# Minibinder mutations against a Pseudomonas VbhA domain protein

The target is an antitoxin VbhA domain-containing protein from Pseudomonas, and the sequence here may cover just one domain of it. The site is a mostly helical surface that mixes charged and hydrophobic side chains and extends to the end of the chain.

Target sequence: MECKKDTAAMLEWRSRYLAEGILHEEDYDQALRSAEALEHSGVISASEWIEMVRLANTALLKLR

Starting binder, 81 residues: MPYTRREIREVVIKVLDVVLEALLYGNKTFEELKEEVRDIVEEYGVDVDDMLESIEENPVMSNPVAGSKLIKVLKEVKKDQ

Co-folded model of the target and the binder:
Amino acid sequence: MECKKDTAAMLEWRSRYLAEGILHEEDYDQALRSAEALEHSGVISASEWIEMVRLANTALLKLR
Amino acid sequence: MPYTRREIREVVIKVLDVVLEALLYGNKTFEELKEEVRDIVEEYGVDVDDMLESIEENPVMSNPVAGSKLIKVLKEVKKDQ
């Protein structure tokens, strides 16, 4: 059981979209839409959605 | 000097991060948030209207709380210019 509210879905999403902490611009929209679908279905919380979007933004900006 | 679409989007994303942080932690007044966003906009010198146009294409708009907050704060920054 996760103590920090990090669900398996959040961890799987990070693995799928944020390989090596990097997100290419062509994948950004799909990453955010995937996260939103998880939130809409109730698999992740609103706080988790916000954290996932922030992670995607950080990973995108790493490439400049 | 004109900014590319990518450069505008990157500034939008920087502003979005500040807005999302405020939503997640609830630790800022609207005025404090507006000042931080103004500092970013002025630092990069991006036209707020160009940012608002870019936001309409950002998937964050599918979330009405985050999308409306982002638009509201940028419109308030524009009013101060």

All structures and binding outcomes described here are computed, not measured.

In the starting design, the binder's first helix makes most of the contacts. Its R6 and R9 meet an acidic patch formed by target E25 and D29, its D17 pairs with target R54, and its I13, L20 and L24 supply nonpolar packing. A binder loop sets P59 against target D29 and L32, while binder V60, N63 and A66 gather around target W49. Each candidate mutates the incumbent, the best binder so far, and is compared with it.

## N63K

N63K is predicted to be harmless, with no real gain, so the starting design remains the incumbent. In the binder's loop, N63 rests against target W49. Lysine keeps that contact, reaches target E36 and forms a salt bridge with target E39. The cost of ordering and desolvating a long charged side chain may cancel the benefit.

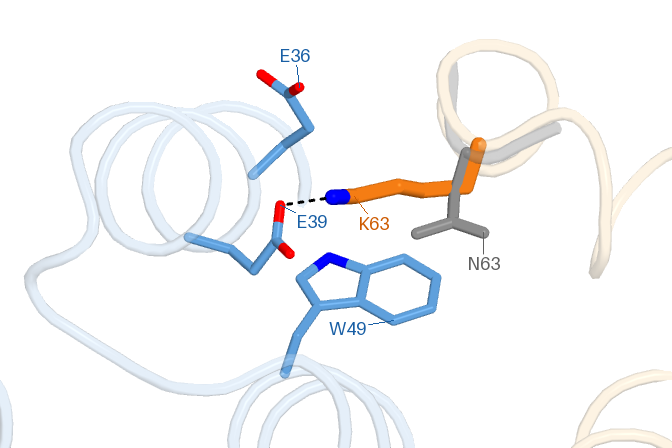
N63K is shown with the old side chain in gray, the new one in orange, and target E36, E39 and W49 in blue. Each close-up shows one of several predicted models, with close polar atoms joined by dashes; a bond that most other predictions lack is treated as absent in the text.

## E10R+I13V

With E10R+I13V, predicted affinity rises sharply, and this candidate becomes the incumbent. Both positions lie in helix 1. Binder E10 only leans on target L61 and R64, whereas arginine keeps the L61 contact and hydrogen-bonds to the backbone of target L60, L61 and L63. Carbonyls near the end of a helix often lack partners, and arginine can donate to them where glutamate cannot.

Binder V13 retains isoleucine's contacts with target Y28, N57 and L61 and adds L60. Elsewhere, binder L20 picks up target W49, and binder P59 picks up target R33. Because the mutations arrive together, their shares of the gain are unknown.

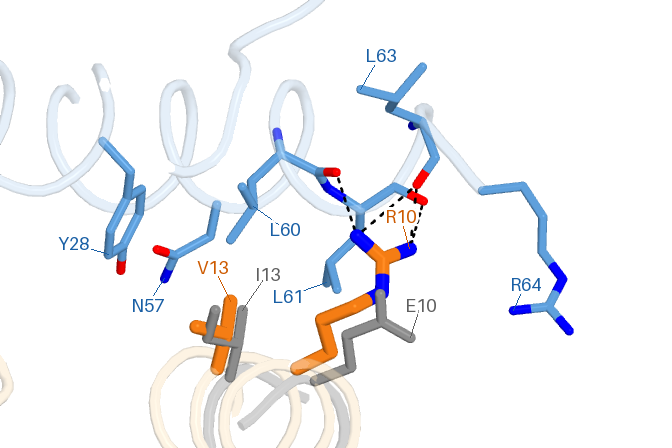
E10R+I13V appears with target Y28, N57, L60, L61, L63 and R64.

## R6M

R6M is predicted to be tolerated, and the incumbent stays. From helix 1, binder R6 forms a salt bridge with target E25 and a hydrogen bond to the backbone of target R64. Methionine keeps only the packing against E25. Binder R9 also loses target Y28, while binder L24 gains target E51. The polar contacts at position 6 appear dispensable.

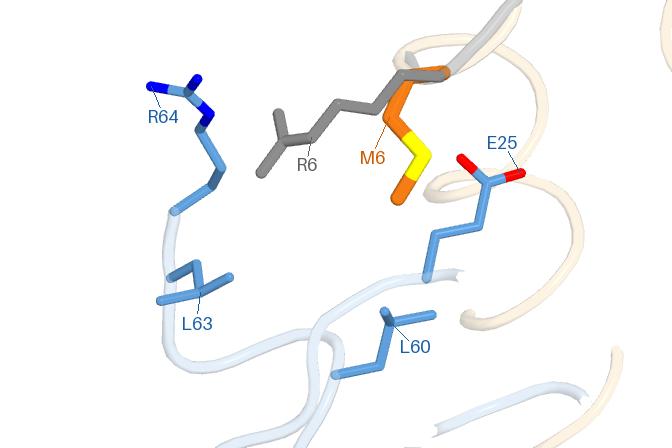
R6M is drawn beside target E25, L60, L63 and R64.

## R9E+D17I

R9E+D17I is predicted to be severely damaging and is dropped. In the incumbent's first helix, R9 forms salt bridges with target E25 and D29 and touches target Y28, while D17 pairs with target R54. The mutant cannot be placed reliably on the target, so its contacts are unknown. Glutamate would plausibly repel the acidic patch, and isoleucine cannot form an ion pair, but neither effect is isolated here.

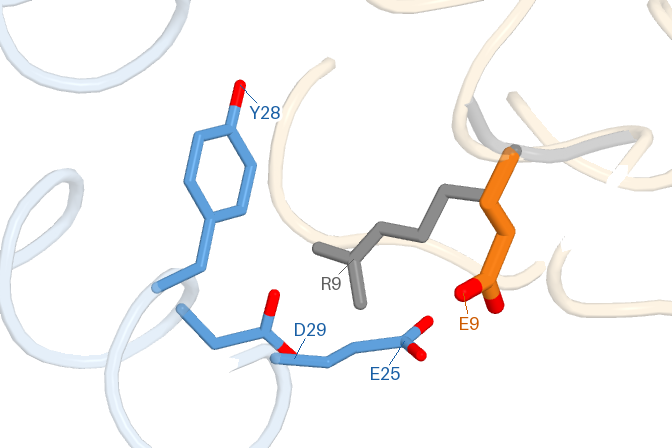
R9E is shown with target E25, Y28 and D29, the variant being laid onto the earlier design's pose.

## N63Q

Predicted affinity holds steady with N63Q, which is not adopted. In the current incumbent, binder N63 hydrogen-bonds to target E36 and lies against target W49. The longer glutamine touches both and directs its hydrogen bond to target E39 instead, apparently an even trade.

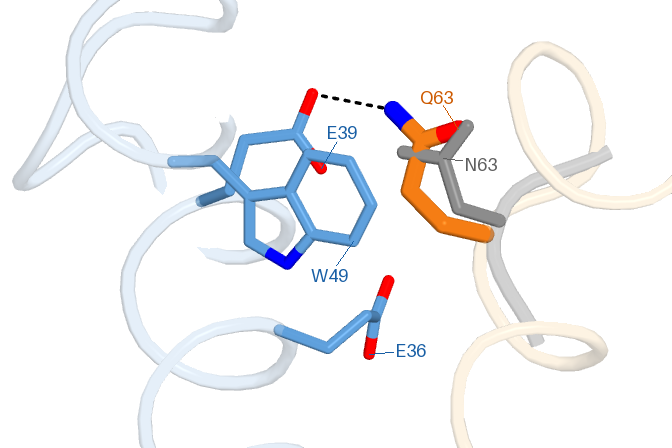
N63Q appears alongside target E36, E39 and W49.

## V13H

V13H makes the modelled interaction much weaker, so valine stays. Binder V13 sits among target Y28, N57, L60 and L61, and the histidine variant yields no trustworthy arrangement of the complex. A likely reason is that a bulky, polar ring fits poorly in a space that accommodates valine or isoleucine.

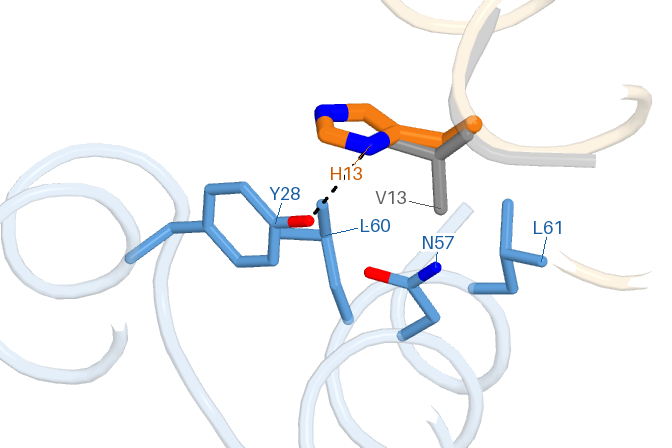
V13H is shown among target Y28, N57, L60 and L61.

## R10V+L16V

Predicted affinity falls steeply with R10V+L16V, and neither mutation is kept. Binder V10 still touches target L61, but its side chain cannot make arginine's hydrogen bonds to the target backbone. Farther along helix 1, L16 only grazes target Y28, V53 and N57, and V16 grazes N57 alone. A new hydrogen bond from binder N58 to target Y28 does not rescue the pair. The lost backbone bonds are the likelier cause, though L16V may contribute.

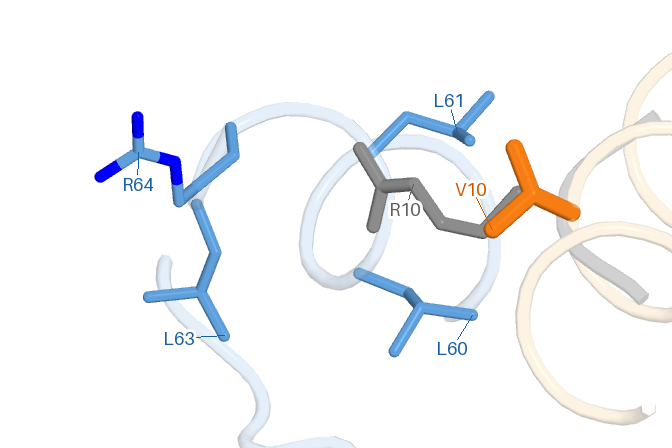
R10V is drawn with target L60, L61, L63 and R64.

## D17A

D17A is predicted to be very harmful, leaving the incumbent in place. The salt bridge from binder D17 to target R54 disappears, and alanine scarcely reaches target N57. Binder L20 also loses target R54, and binder A66 loses target W49. A methyl group seems too short and nonpolar to hold this part of the helix against its polar neighbours.

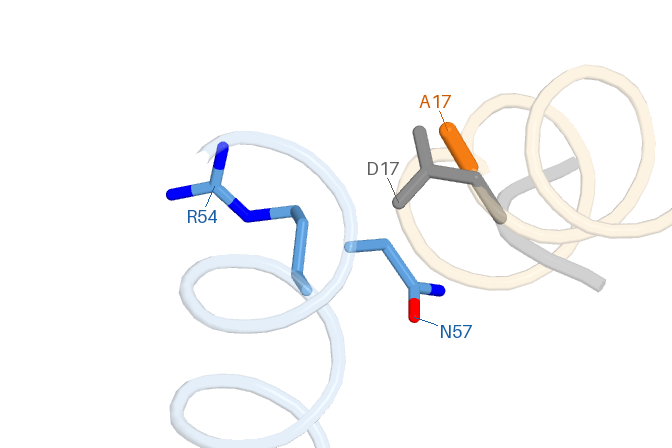
D17A is shown next to target R54 and N57.

## R10W

The modelled interaction gets far weaker with R10W, which is set aside. Tryptophan lies against target R64, giving up arginine's backbone hydrogen bonds and its contact with target L61. Binder R6 loses its bond to the target R64 backbone and binder L20 leaves target W49, although binder S62 gains target E36. Bulk alone evidently cannot replace a flexible hydrogen-bond donor.

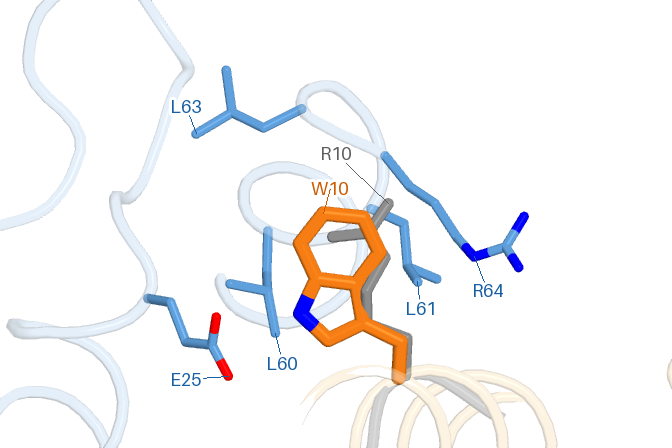
R10W appears with target E25, L60, L61, L63 and R64.

## P59K+N63D

P59K+N63D lowers predicted affinity and is not carried forward. Binder P59 nestles against target D29, L32 and R33, whereas lysine finds no lasting partner. Binder D63 keeps target W49 but loses the hydrogen bond to target E36, which now bonds to binder S62. Contacts from binder R9 to target Y28 and from binder V60 to target W49 also go. Lost proline packing, an added acid near target glutamates, or both could be responsible.

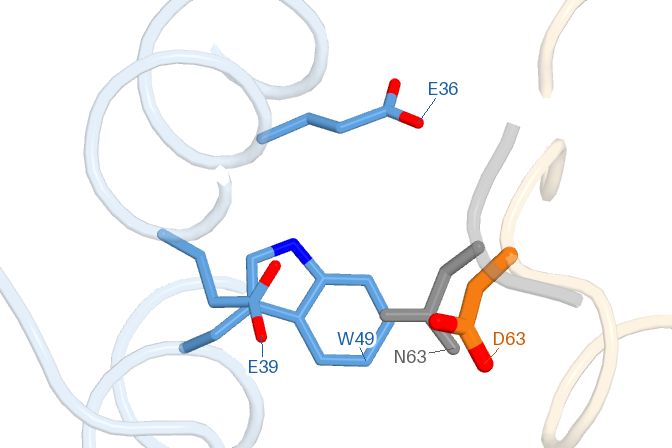
N63D is drawn near target E36, E39 and W49.

## E21Q+P59N

E21Q+P59N is predicted to be highly damaging, and the incumbent stands. In helix 1, binder Q21 lies against target R54 as E21 does, though without the complementary charge. In the loop, binder N59 keeps none of proline's steady contacts, and binder V60 comes away from target W49. Weaker electrostatic attraction and a looser loop may combine here.

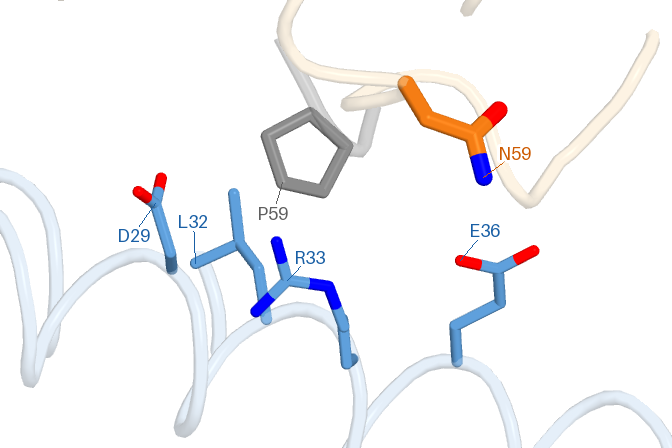
P59N is shown with target D29, L32, R33 and E36.

## S62A

S62A leaves the modelled interaction about as strong as before, and serine is retained. Either side chain at this binder loop position merely brushes target E36, which suggests that the hydroxyl contributes little.

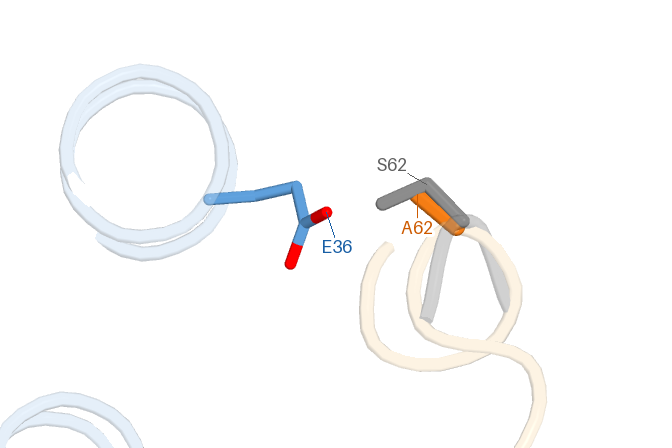
S62A appears beside target E36.

## R10Q

With R10Q, predicted affinity falls a long way, so arginine remains. Glutamine preserves the packing against target L61 and the hydrogen bond to the target L63 backbone, but not the bonds to target L60 and L61. Binder L20 also loses target W49. The shorter, neutral amide seems able to do only part of arginine's job.

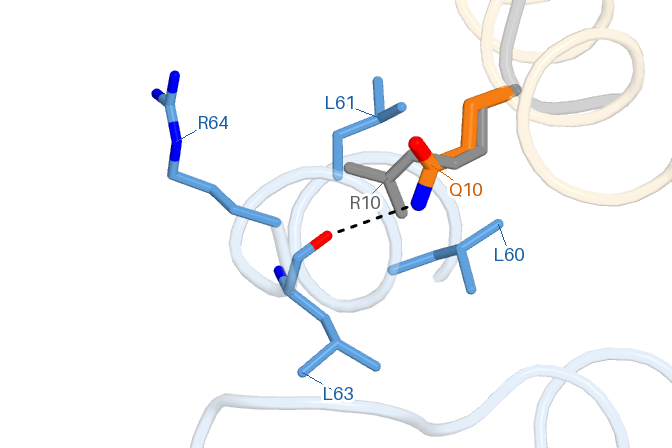
R10Q is drawn alongside target L60, L61, L63 and R64.

## P59N

On its own, P59N is predicted to be harmful and is not kept. In place of proline's packing against target D29, L32 and R33, asparagine makes only a glancing contact with R33. Binder M61 and S62 gain target W49 and E36 respectively, while binder V60 loses target W49 and binder R9 loses target Y28. Proline's rigid, nonpolar ring probably both fills this spot and shapes the loop. The loss is smaller than with E21Q+P59N, hinting that the charge on binder E21 matters too.

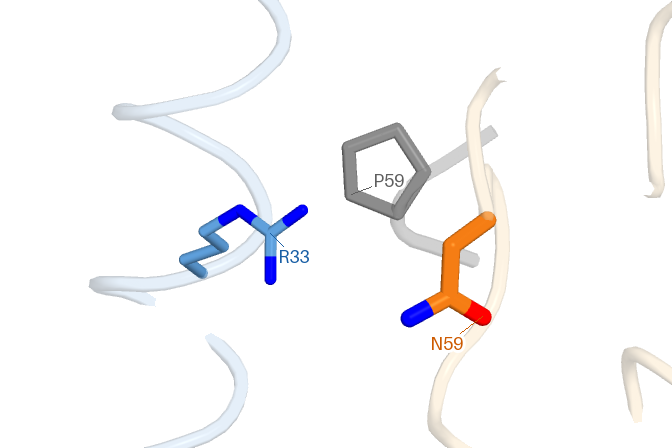
P59N is shown by target R33, with the old binder laid onto the new pose.

## N58M

N58M is predicted to be advantageous, and it joins E10R+I13V in the new incumbent. In the binder's loop, N58 skims target Y28 and L32, and methionine skims only Y28. Binder N63 gains a hydrogen bond to target E39, while binder R9 loses target Y28 and binder V60 loses target W49. These contacts do not clearly explain the improvement.

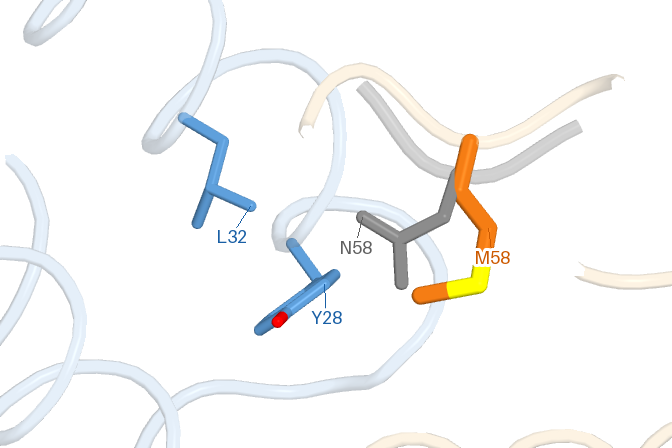
N58M appears with target Y28 and L32.

## S62R

Predicted affinity is essentially unchanged by S62R, so the incumbent holds. Where binder S62 hardly meets target E36, arginine packs against both target E36 and R33. It also brings its positive charge close to that of R33, which may offset the extra contact.

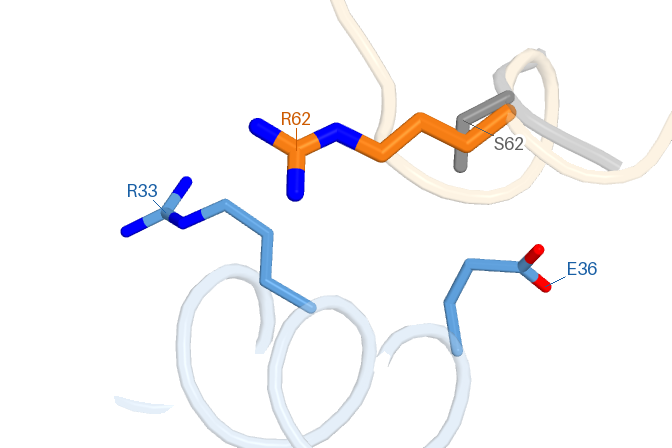
S62R is drawn next to target R33 and E36.

## D17N

D17N is predicted to be tolerated but does not displace the incumbent. Binder D17 now has a hydrogen bond to target N57 as well as its salt bridge with target R54. Asparagine gives up the salt bridge yet touches both residues and keeps the hydrogen bond, while binder V13 loses target Y28. Set beside D17A, tested on the previous incumbent, this suggests that size and polarity matter more here than charge.

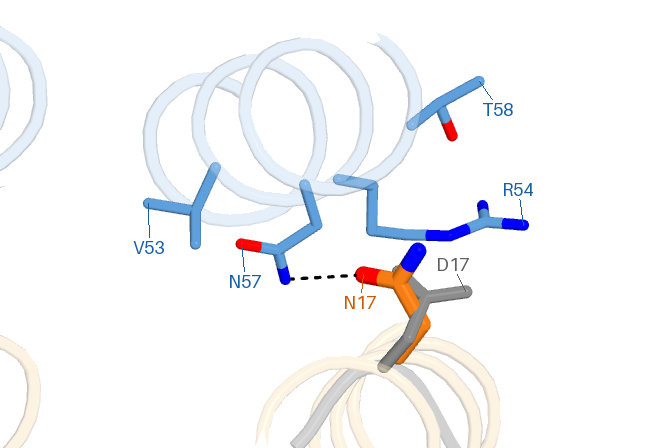
D17N is shown with target V53, R54, N57 and T58.

## R10Q in the N58M background

The modelled interaction gets weaker when R10Q is made in this incumbent, and arginine is kept. Binder R10 here hydrogen-bonds to the backbone of target L60 and L63 and rests on target L61. Glutamine retains only the L61 contact, again pointing to the backbone bonds as arginine's main contribution.

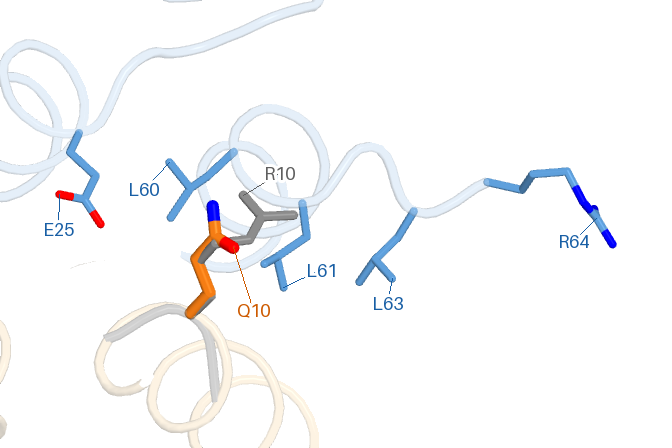
R10Q appears among target E25, L60, L61, L63 and R64.

## E10R+I13V+N58M

The best design overall carries E10R+I13V+N58M. Its predicted affinity is far above that of the start, and its interface is modelled with confidence.

Final sequence: MPYTRREIRRVVVKVLDVVLEALLYGNKTFEELKEEVRDIVEEYGVDVDDMLESIEEMPVMSNPVAGSKLIKVLKEVKKDQ

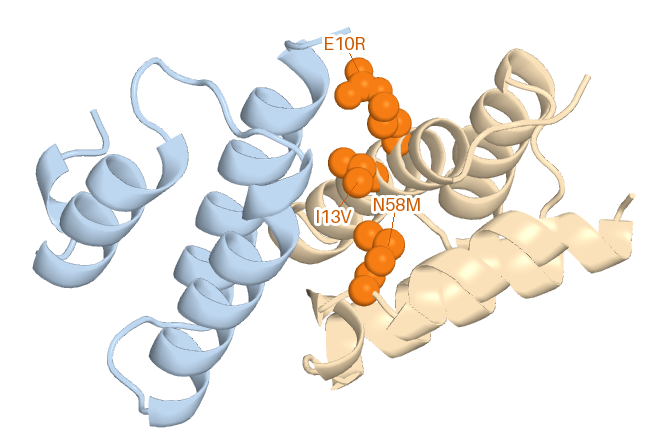
The whole final complex is shown with the target in pale blue, the binder in pale orange and the side chains that differ from the start as orange spheres.

## What this target wants from a binder

The predictions favor an interface carried by the binder's first helix. Position 10 does best with arginine, which reaches the backbone around target L60 to L63. Position 13 suits a compact hydrophobic residue such as valine, and position 17 suits aspartate or asparagine facing target R54 and N57. Binder L20 and L24 cover the surface around target I50, and binder R9 and E21 complement target D29 and R54, although none of these is tested alone.

In the binder's loop, the predictions favor proline at 59 and, for unclear reasons, methionine at 58. Binder positions 6, 62 and 63 accept the single substitutions tried, and extra contacts at 62 or 63 bring no predicted gain.

The changes to avoid, on these predictions, are glutamine or tryptophan at 10, histidine at 13, alanine at 17 and the loss of proline at 59. Valine at 10, a reversed charge at 9, isoleucine at 17 and a neutral residue at 21 also look risky, though that evidence comes only from paired mutations.